User: The target is a Toprim domain-containing protein: MVAPIRRRFPAHMRNPRIDLYTRKMERATRIFEDLQEQSDAGVPIIVEGRRDEAALRKLGIKGTVLCLKATGEPRFRFIERLDGSKRAILLTDFDREGGELGTWLYQELSYRGILADNQVWRKIRGLARTEVRSVEELPSFVRALEIRSKGLRP

The starting nanobody, numbered sequentially along its chain, is: QVQLVESGGGLVQPGGSLRLSCAASGFISIFLVINWVRQPPGKGLEWVSGISNLFGTKTYADSVEGRFTIIRDNDKKMVYLQMTSLKTEDTAVYYCAKDSYGNLGGGNLEGLKISEGQGTQVTVSS

Computed backbone of the complex, before any changes:
């Protein structure tokens, strides 16, 4: 049996933006839990650079992360490193150029029989809209959601 | 998916100390928020404290701030509530609870899932 818990803030101080950030935090939780489960199951995540990988590590991702731009190698060499993989998750930058790169990766991997996932990318973009331009910025975005959903100032 | 089991209650004198434990098992999300709630005799549930896995952010009810400390040990999959300067009004059954949506505690029961166990009794009495 569950009874009401006394709130830290009086009800008359409710802010519609707190409810908005609570819903965004709920969406973020679902997206990143799904990402964590897939990564723990061995699905590699493709990002653009090493700062994006570092951001995923801050968010608790421990599985394989491959950085498209880390070594300066031609893209076909990068794709060859995925030979034998069954699936990959695409997390390029969330701007126009990143979206185009992600589309190219999706098509190229599909051509090689690799099940490329761009749904996580689309969900994050829908959640963050213009607030986040890259994976590198995700920890700060999630931190802000956490703080703001409690009615606290950063 | 995650299962929570609390323990560590007991009988203490006013001014005493006690540490409660919450063991987590199963799938542990990076967004898991573990909370302590309590039910004083004849009263409803009261939120006490919360801690997030992601950033280790700690929150406390005003009535316990400065006296209670929430502690996370990820290696042991444990969360503790270190209680000091205990008062008779701290007498309650204590439960650990999870926030299914990753929100950092503070009183919204709709997202809070309390363990299905019996809780752990803390009695503060002379």
């Amino acid at each position: 049996m569950v009874a009401p818990i006394r709130r830290r803030f009086p009800a008359h101080m409710r802010n519609p933006r707190i409810d908005l950030y609570t819903r965004k935090m709920e969406r973020a939780t679902r997206i990143f839990e799904d990402l964590q489960e897939q990564s723990d199951a061995g699905v590699p995540i493709i990002v653009e650079g090493r700062r994006d990988e570092a951001a995923l590590r801050k968010l608790g991702i421990k599985g394989t992360v491959l950085c498209l731009k880390a070594t300066g190698e031609p893209r076909f060499r990068f794709i060859e490193r995925l030979d034998g993989s069954k699936r990959a998750i695409l997390l390029t930058d969330f701007d126009r150029e990143g979206g185009e790169l992600g589309t190219w990766l999706y098509q190229e991997l599909s051509y090689r029989g690799i099940l490329a996932d761009n749904q996580v990318w689309r969900k994050i973009r829908g959640l963050a809209r213009t607030e986040v331009r890259s994976v590198e910025e995700l920890p700060s975005f999630v931190r802000a959601l956490e703080i703001r959903s409690k009615g606290l100032r950063p | 998916q995650v299962q929570l089991v609390e323990s560590g209650g007991g009988l203490v004198q006013p001014g005493g100390s006690l540490r409660l434990s919450c063991a987590a098992s199963g799938f542990i999300s990076i967004f898991l928020v573990i909370n302590w709630v309590r039910q004083p005799p004849g009263k409803g549930l009261e939120w006490v404290s919360g801690i997030s896995n992601l950033f280790g952010t700690k929150t406390y009810a005003d009535s316990v701030e400065g006296r209670f400390t929430i502690i996370r040990d990820n290696d042991k999959k444990m969360v503790y509530l270190q209680m000091t300067s205990l008062k008779t009004e701290d007498t309650a059954v204590y439960y650990c609870a999870k926030d299914s949506y990753g929100n950092l505690g503070g009183g919204n029961l709709e997202g809070l899932k309390i363990s299905e166990g019996q809780g752990t009794q803390v009695t503060v009495s002379s």

Model: Every structure and outcome here is a model's prediction, and none is a laboratory measurement.

User: What happens with aspartate in place of the binder's Leu54 and tyrosine in place of Ser100?

Model: Leu54 rests against the target's Leu59, and Ser100 grazes its Thr29. By the model, this candidate is far less likely to bind, so the starting design remains the parent sequence. No reliable pose emerges. Putting a carboxylate beside a nonpolar patch may be costly, but either change could be responsible.

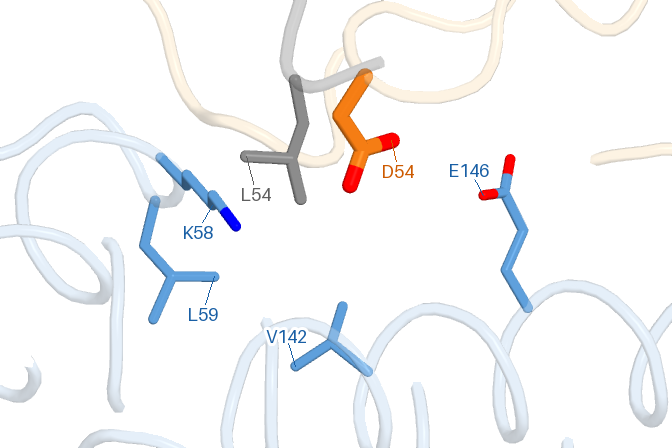
Aspartate in place of Leu54 near target Leu59, Val142 and Glu146, with the old side chain gray, the new one orange and target residues blue. Throughout, dashed lines are the polar contacts of just the one model drawn; the discussion ignores those that don't recur across predictions.

User: And aspartate in place of Phe55, with glutamine in place of Gly107?

Model: Phe55 lies against target Val142 and Arg143, while Gly107 brushes target Arg7. Predicted binding becomes far less likely, and both changes are dropped. The model cannot place the binder confidently. Losing the aromatic packing is a plausible cause, though it is not tested alone.

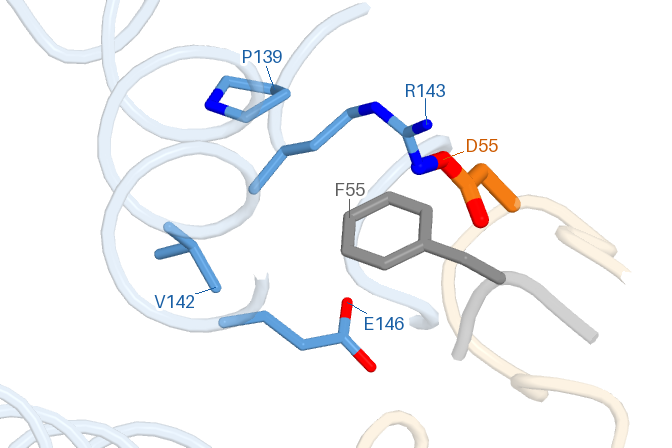
Aspartate in place of Phe55, near target Pro139, Val142 and Arg143.

User: What about aspartate in place of both Thr57 and Asn108?

Model: Thr57 hydrogen-bonds to target Glu146, and Asn108 just reaches target Arg7. The model finds this candidate about as likely to bind, so the parent sequence stays. In a shifted pose, Asp57 forms a salt bridge with target Arg143 but sits near the negative Glu146, so attraction and repulsion may cancel. Asp108 has no steady contact, and binder Ile28 gains a backbone hydrogen bond to target Gln36.

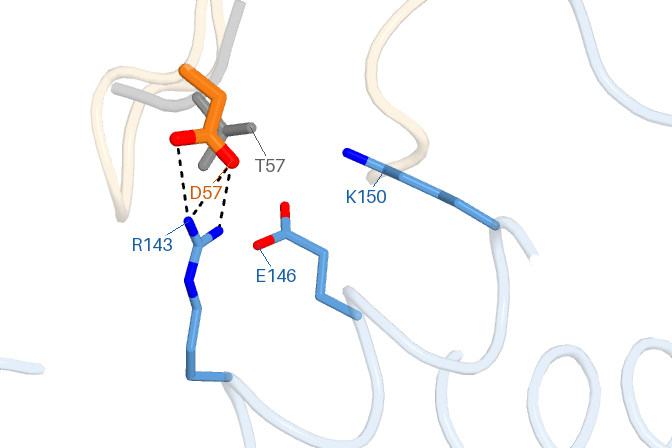
Aspartate in place of Thr57, near target Arg143, Glu146 and Lys150.

User: How does leucine in place of Asn53 fare?

Model: Asn53 has no lasting contact with the target. The candidate is more likely to bind, by the model, and becomes the parent sequence. The pose shifts, but Leu53 makes no steady contact either, so the contacts do not explain the gain.

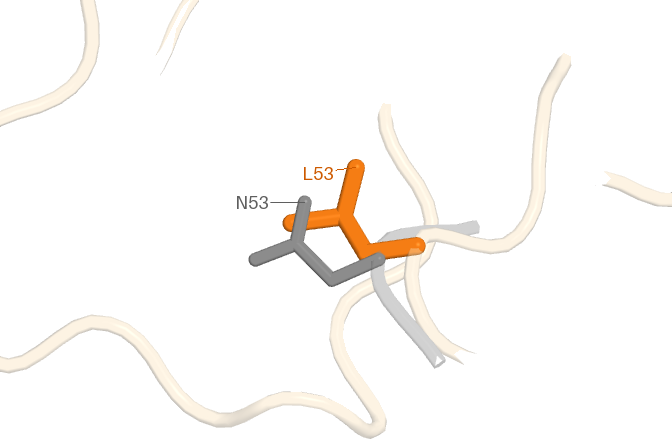
Leucine in place of Asn53, with no target residue close enough to draw.

User: What does arginine in place of Leu54 do?

Model: Leu54 still leans on target Leu59. The model rates binding more likely, and the change is carried forward. Arg54 only skims target Val142, but the pose moves and binder Phe31 now also meets target Ala28. The benefit may come from that repositioning, or from a positive charge in the neighborhood of target Glu146, which would also fit the earlier aspartate result.

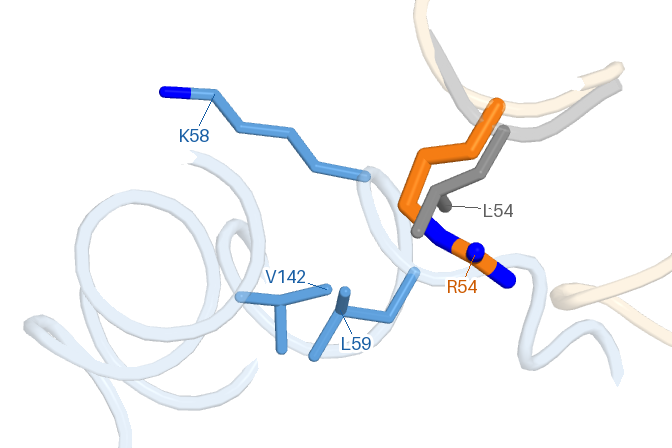
Arginine in place of Leu54, near target Lys58, Leu59 and Val142.

User: And phenylalanine in place of Leu104?

Model: Leu104 sits against target Glu146. This candidate is predicted to be far less likely to bind and is set aside. Phe104 touches target Glu146 and Lys150, and as the pose shifts, binder Thr57 reaches Lys150 while Phe31 loses target Ala28. The larger ring may push the binder out of a better fit.

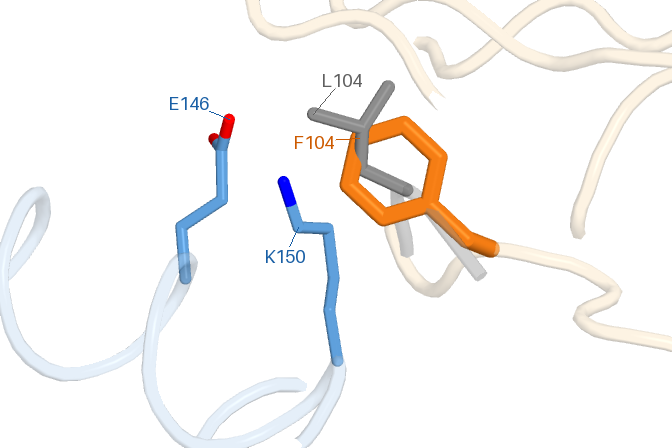
Phenylalanine in place of Leu104, near target Glu146 and Lys150.

User: What about histidine in place of both Ile30 and Tyr101?

Model: Ile30 contacts target Leu59 and Gly60, with a backbone hydrogen bond to Gln36. Tyr101 lies against target Glu26, with a backbone hydrogen bond to Thr29. Binding is more likely, by the model, and both changes join the parent sequence. His30 keeps the old contacts and adds a hydrogen bond to the backbone of target Lys58. His101 keeps Glu26 but loses the Thr29 bond, and binder Thr57 settles against target Glu146. The added hydrogen bond may help, but this candidate cannot separate the two changes.

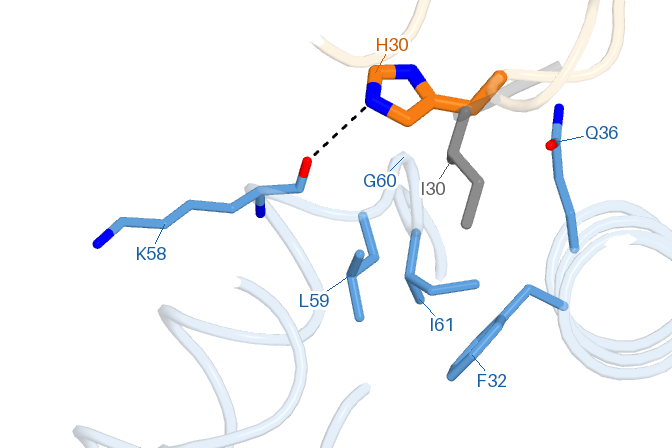
Histidine in place of Ile30, near target Gln36, Lys58, Leu59 and Gly60.

User: What follows from tyrosine in place of Thr57 and histidine in place of Gly102?

Model: Thr57 hydrogen-bonds to target Glu146 and nestles against it and Lys150. Gly102 lightly touches target Met25 and Thr29. The model judges binding far less likely, so neither change is kept. There is no trustworthy pose to inspect, but both replacements are much larger and either could crowd the interface.

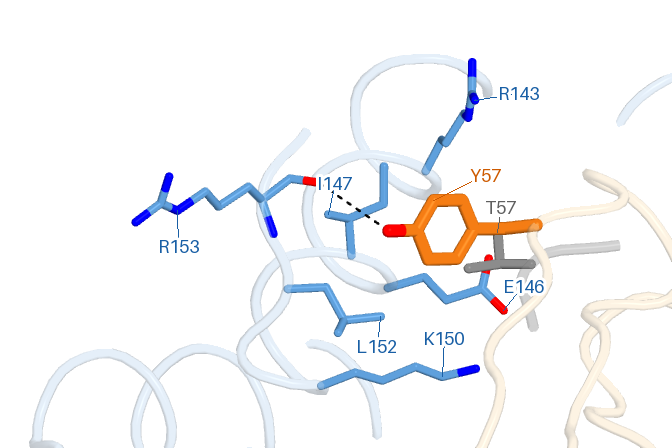
Tyrosine in place of Thr57, near target Arg143, Glu146 and Lys150.

User: And serine in place of Gly102?

Model: Gly102 makes only glancing contact with target Met25 and Thr29. The candidate is less likely to bind, by the model, so glycine stays. Ser102 presses against Thr29 and the pose shifts, suggesting there is little room for even a small side chain.

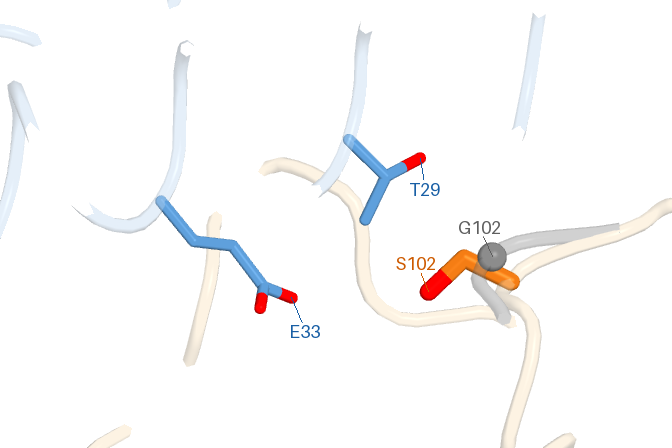
Serine in place of Gly102, near target Thr29 and Glu33.

User: How about leucine in place of Phe31?

Model: Phe31 sits among target Met25, Ala28, Thr29, Phe32, Leu59 and Val142. With leucine, predicted binding is far less likely, and the parent sequence stands. The model finds no dependable placement. Leucine is also hydrophobic, so this pocket probably needs the size and flat shape of the ring.

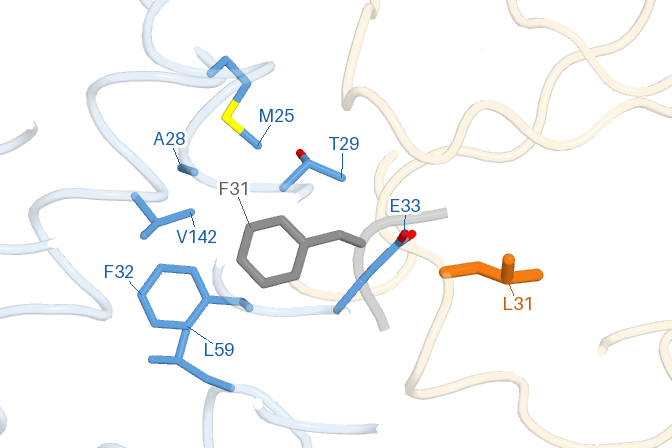
Leucine in place of Phe31, near target Met25, Thr29, Phe32 and Val142.

User: What about alanine in place of Ser29, with phenylalanine in place of Leu104?

Model: Ser29 touches and hydrogen-bonds to target Glu33, while Leu104 now rests on target Glu146 and Lys150. By the model, the candidate is far less likely to bind, and it is discarded. No convincing pose appears. The lost hydroxyl, the added bulk or both could be the cause.

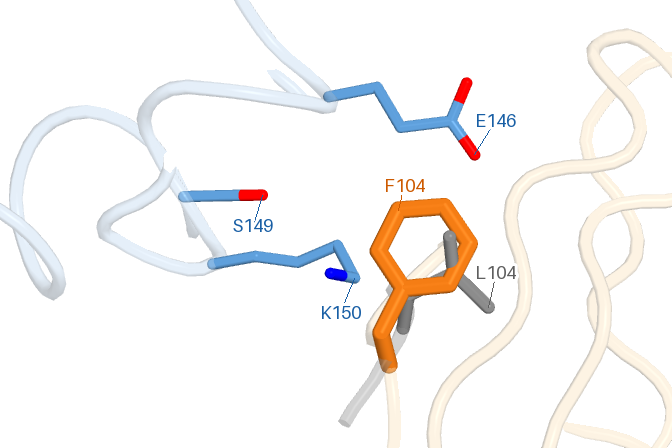
Phenylalanine in place of Leu104, laid onto the parent sequence's pose near target Glu146, Ser149 and Lys150.

User: And phenylalanine in place of Leu104 alone, on this parent sequence?

Model: Leu104 contacts target Glu146 and Lys150. Binding comes out less likely in the model, so leucine remains. The pose shifts, and Phe104 keeps Glu146 but not Lys150. A rigid ring seems to fit these side chains less well than leucine does.

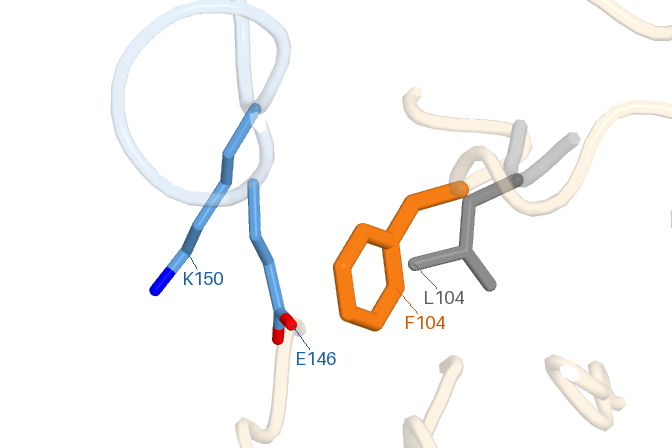
Phenylalanine in place of Leu104, beside target Glu146 and Lys150.

User: What if arginine in place of Asn103 accompanies phenylalanine in place of Leu104?

Model: Asn103 touches target Thr22, and Leu104 lies on target Glu146 and Lys150. This candidate is less likely to bind, by the model, and is not kept. Those contacts persist, and Arg103 adds packing and a salt bridge with target Glu26. The new charge pair apparently does not offset the phenylalanine, whose cost these contacts do not explain.

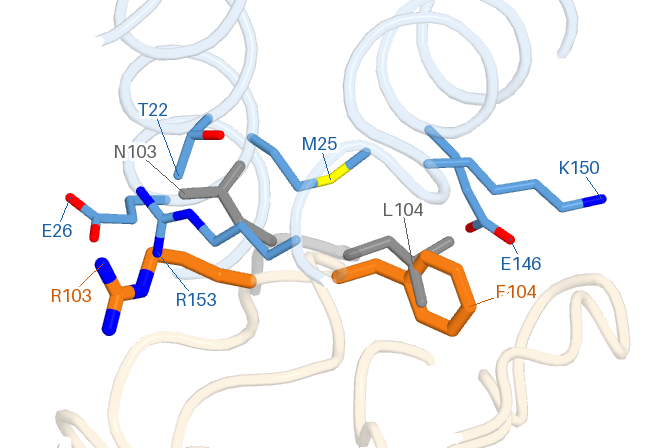
Arginine in place of Asn103 and phenylalanine in place of Leu104, near target Thr22, Glu26, Glu146 and Lys150.

User: And isoleucine in place of His30, with phenylalanine in place of Leu104?

Model: His30 contacts target Leu59 and Gly60, with hydrogen bonds to Gln36 and the Lys58 backbone. Leu104 meets target Glu146 and Lys150. The model makes binding far less likely, leaving the parent sequence unchanged. Both positions keep their packing and binder Thr57 gains a hydrogen bond to target Arg143, but Ile30 lacks the histidine's hydrogen bonds. The drop is larger than with Phe104 alone, suggesting that His30 contributes, probably through those bonds.

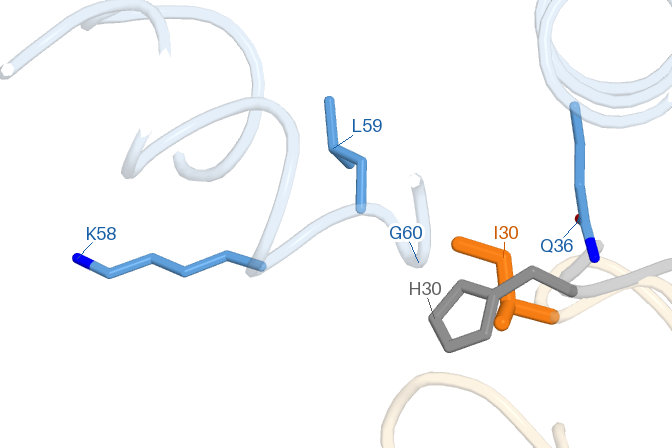
Isoleucine in place of His30, near target Gln36, Lys58, Leu59 and Gly60.

User: What does alanine in place of Ser29 do by itself?

Model: Ser29 sits against target Glu33 and hydrogen-bonds to it. The candidate is far less likely to bind, by the model, so serine stays. Ala29 still touches Glu33 but forms no hydrogen bond, and binder Phe31 loses target Met25. The hydroxyl probably helps hold this loop in position.

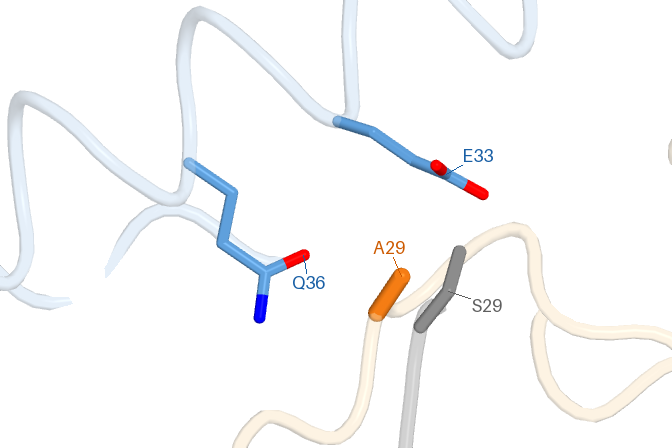
Alanine in place of Ser29, near target Glu33 and Gln36.

User: Which design comes out best overall?

Model: It is the one carrying His30, Leu53, Arg54 and His101: QVQLVESGGGLVQPGGSLRLSCAASGFISHFLVINWVRQPPGKGLEWVSGISLRFGTKTYADSVEGRFTIIRDNDKKMVYLQMTSLKTEDTAVYYCAKDSHGNLGGGNLEGLKISEGQGTQVTVSS

By the model, it is far more likely to bind than the starting nanobody, though confidence in its interface is moderate. In this complex, Arg54 touches target Met25 and forms a salt bridge with target Glu146.

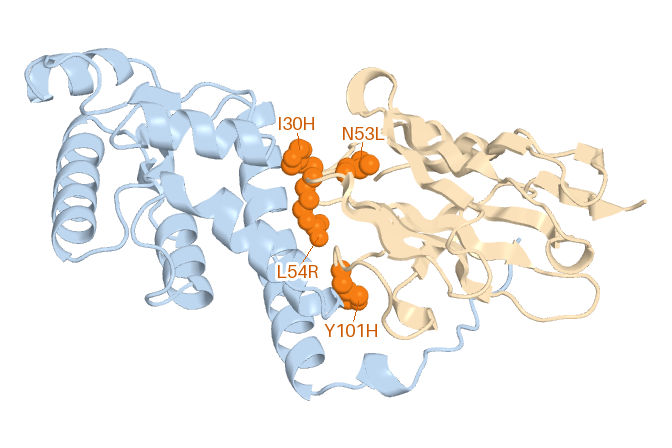
The whole final complex, with the target pale blue, the binder pale orange and side chains that differ from the start as orange spheres.

User: What does this target want from a binder?

Model: The predictions favor an aromatic ring at binder position 31, filling the largely nonpolar pocket around target Met25, Phe32 and Val142. Beside it they favor hydrogen-bonding side chains: Ser29 for target Glu33 and His30 for the target's Lys58 backbone. Along the target helix from Val142 to Lys150, the preferred binder has a positive Arg54, a nonpolar Phe55, a small polar Thr57 and an aliphatic Leu104, although positions 55 and 57 change only in paired candidates. Leu53 helps for unclear reasons, and the contribution of His101 is unresolved.

The predictions argue against leucine at 31, removing the hydroxyl at 29, adding a side chain at 102 and phenylalanine at 104. With less certainty, they also disfavor aspartate at 54 or 55 and tyrosine at 57.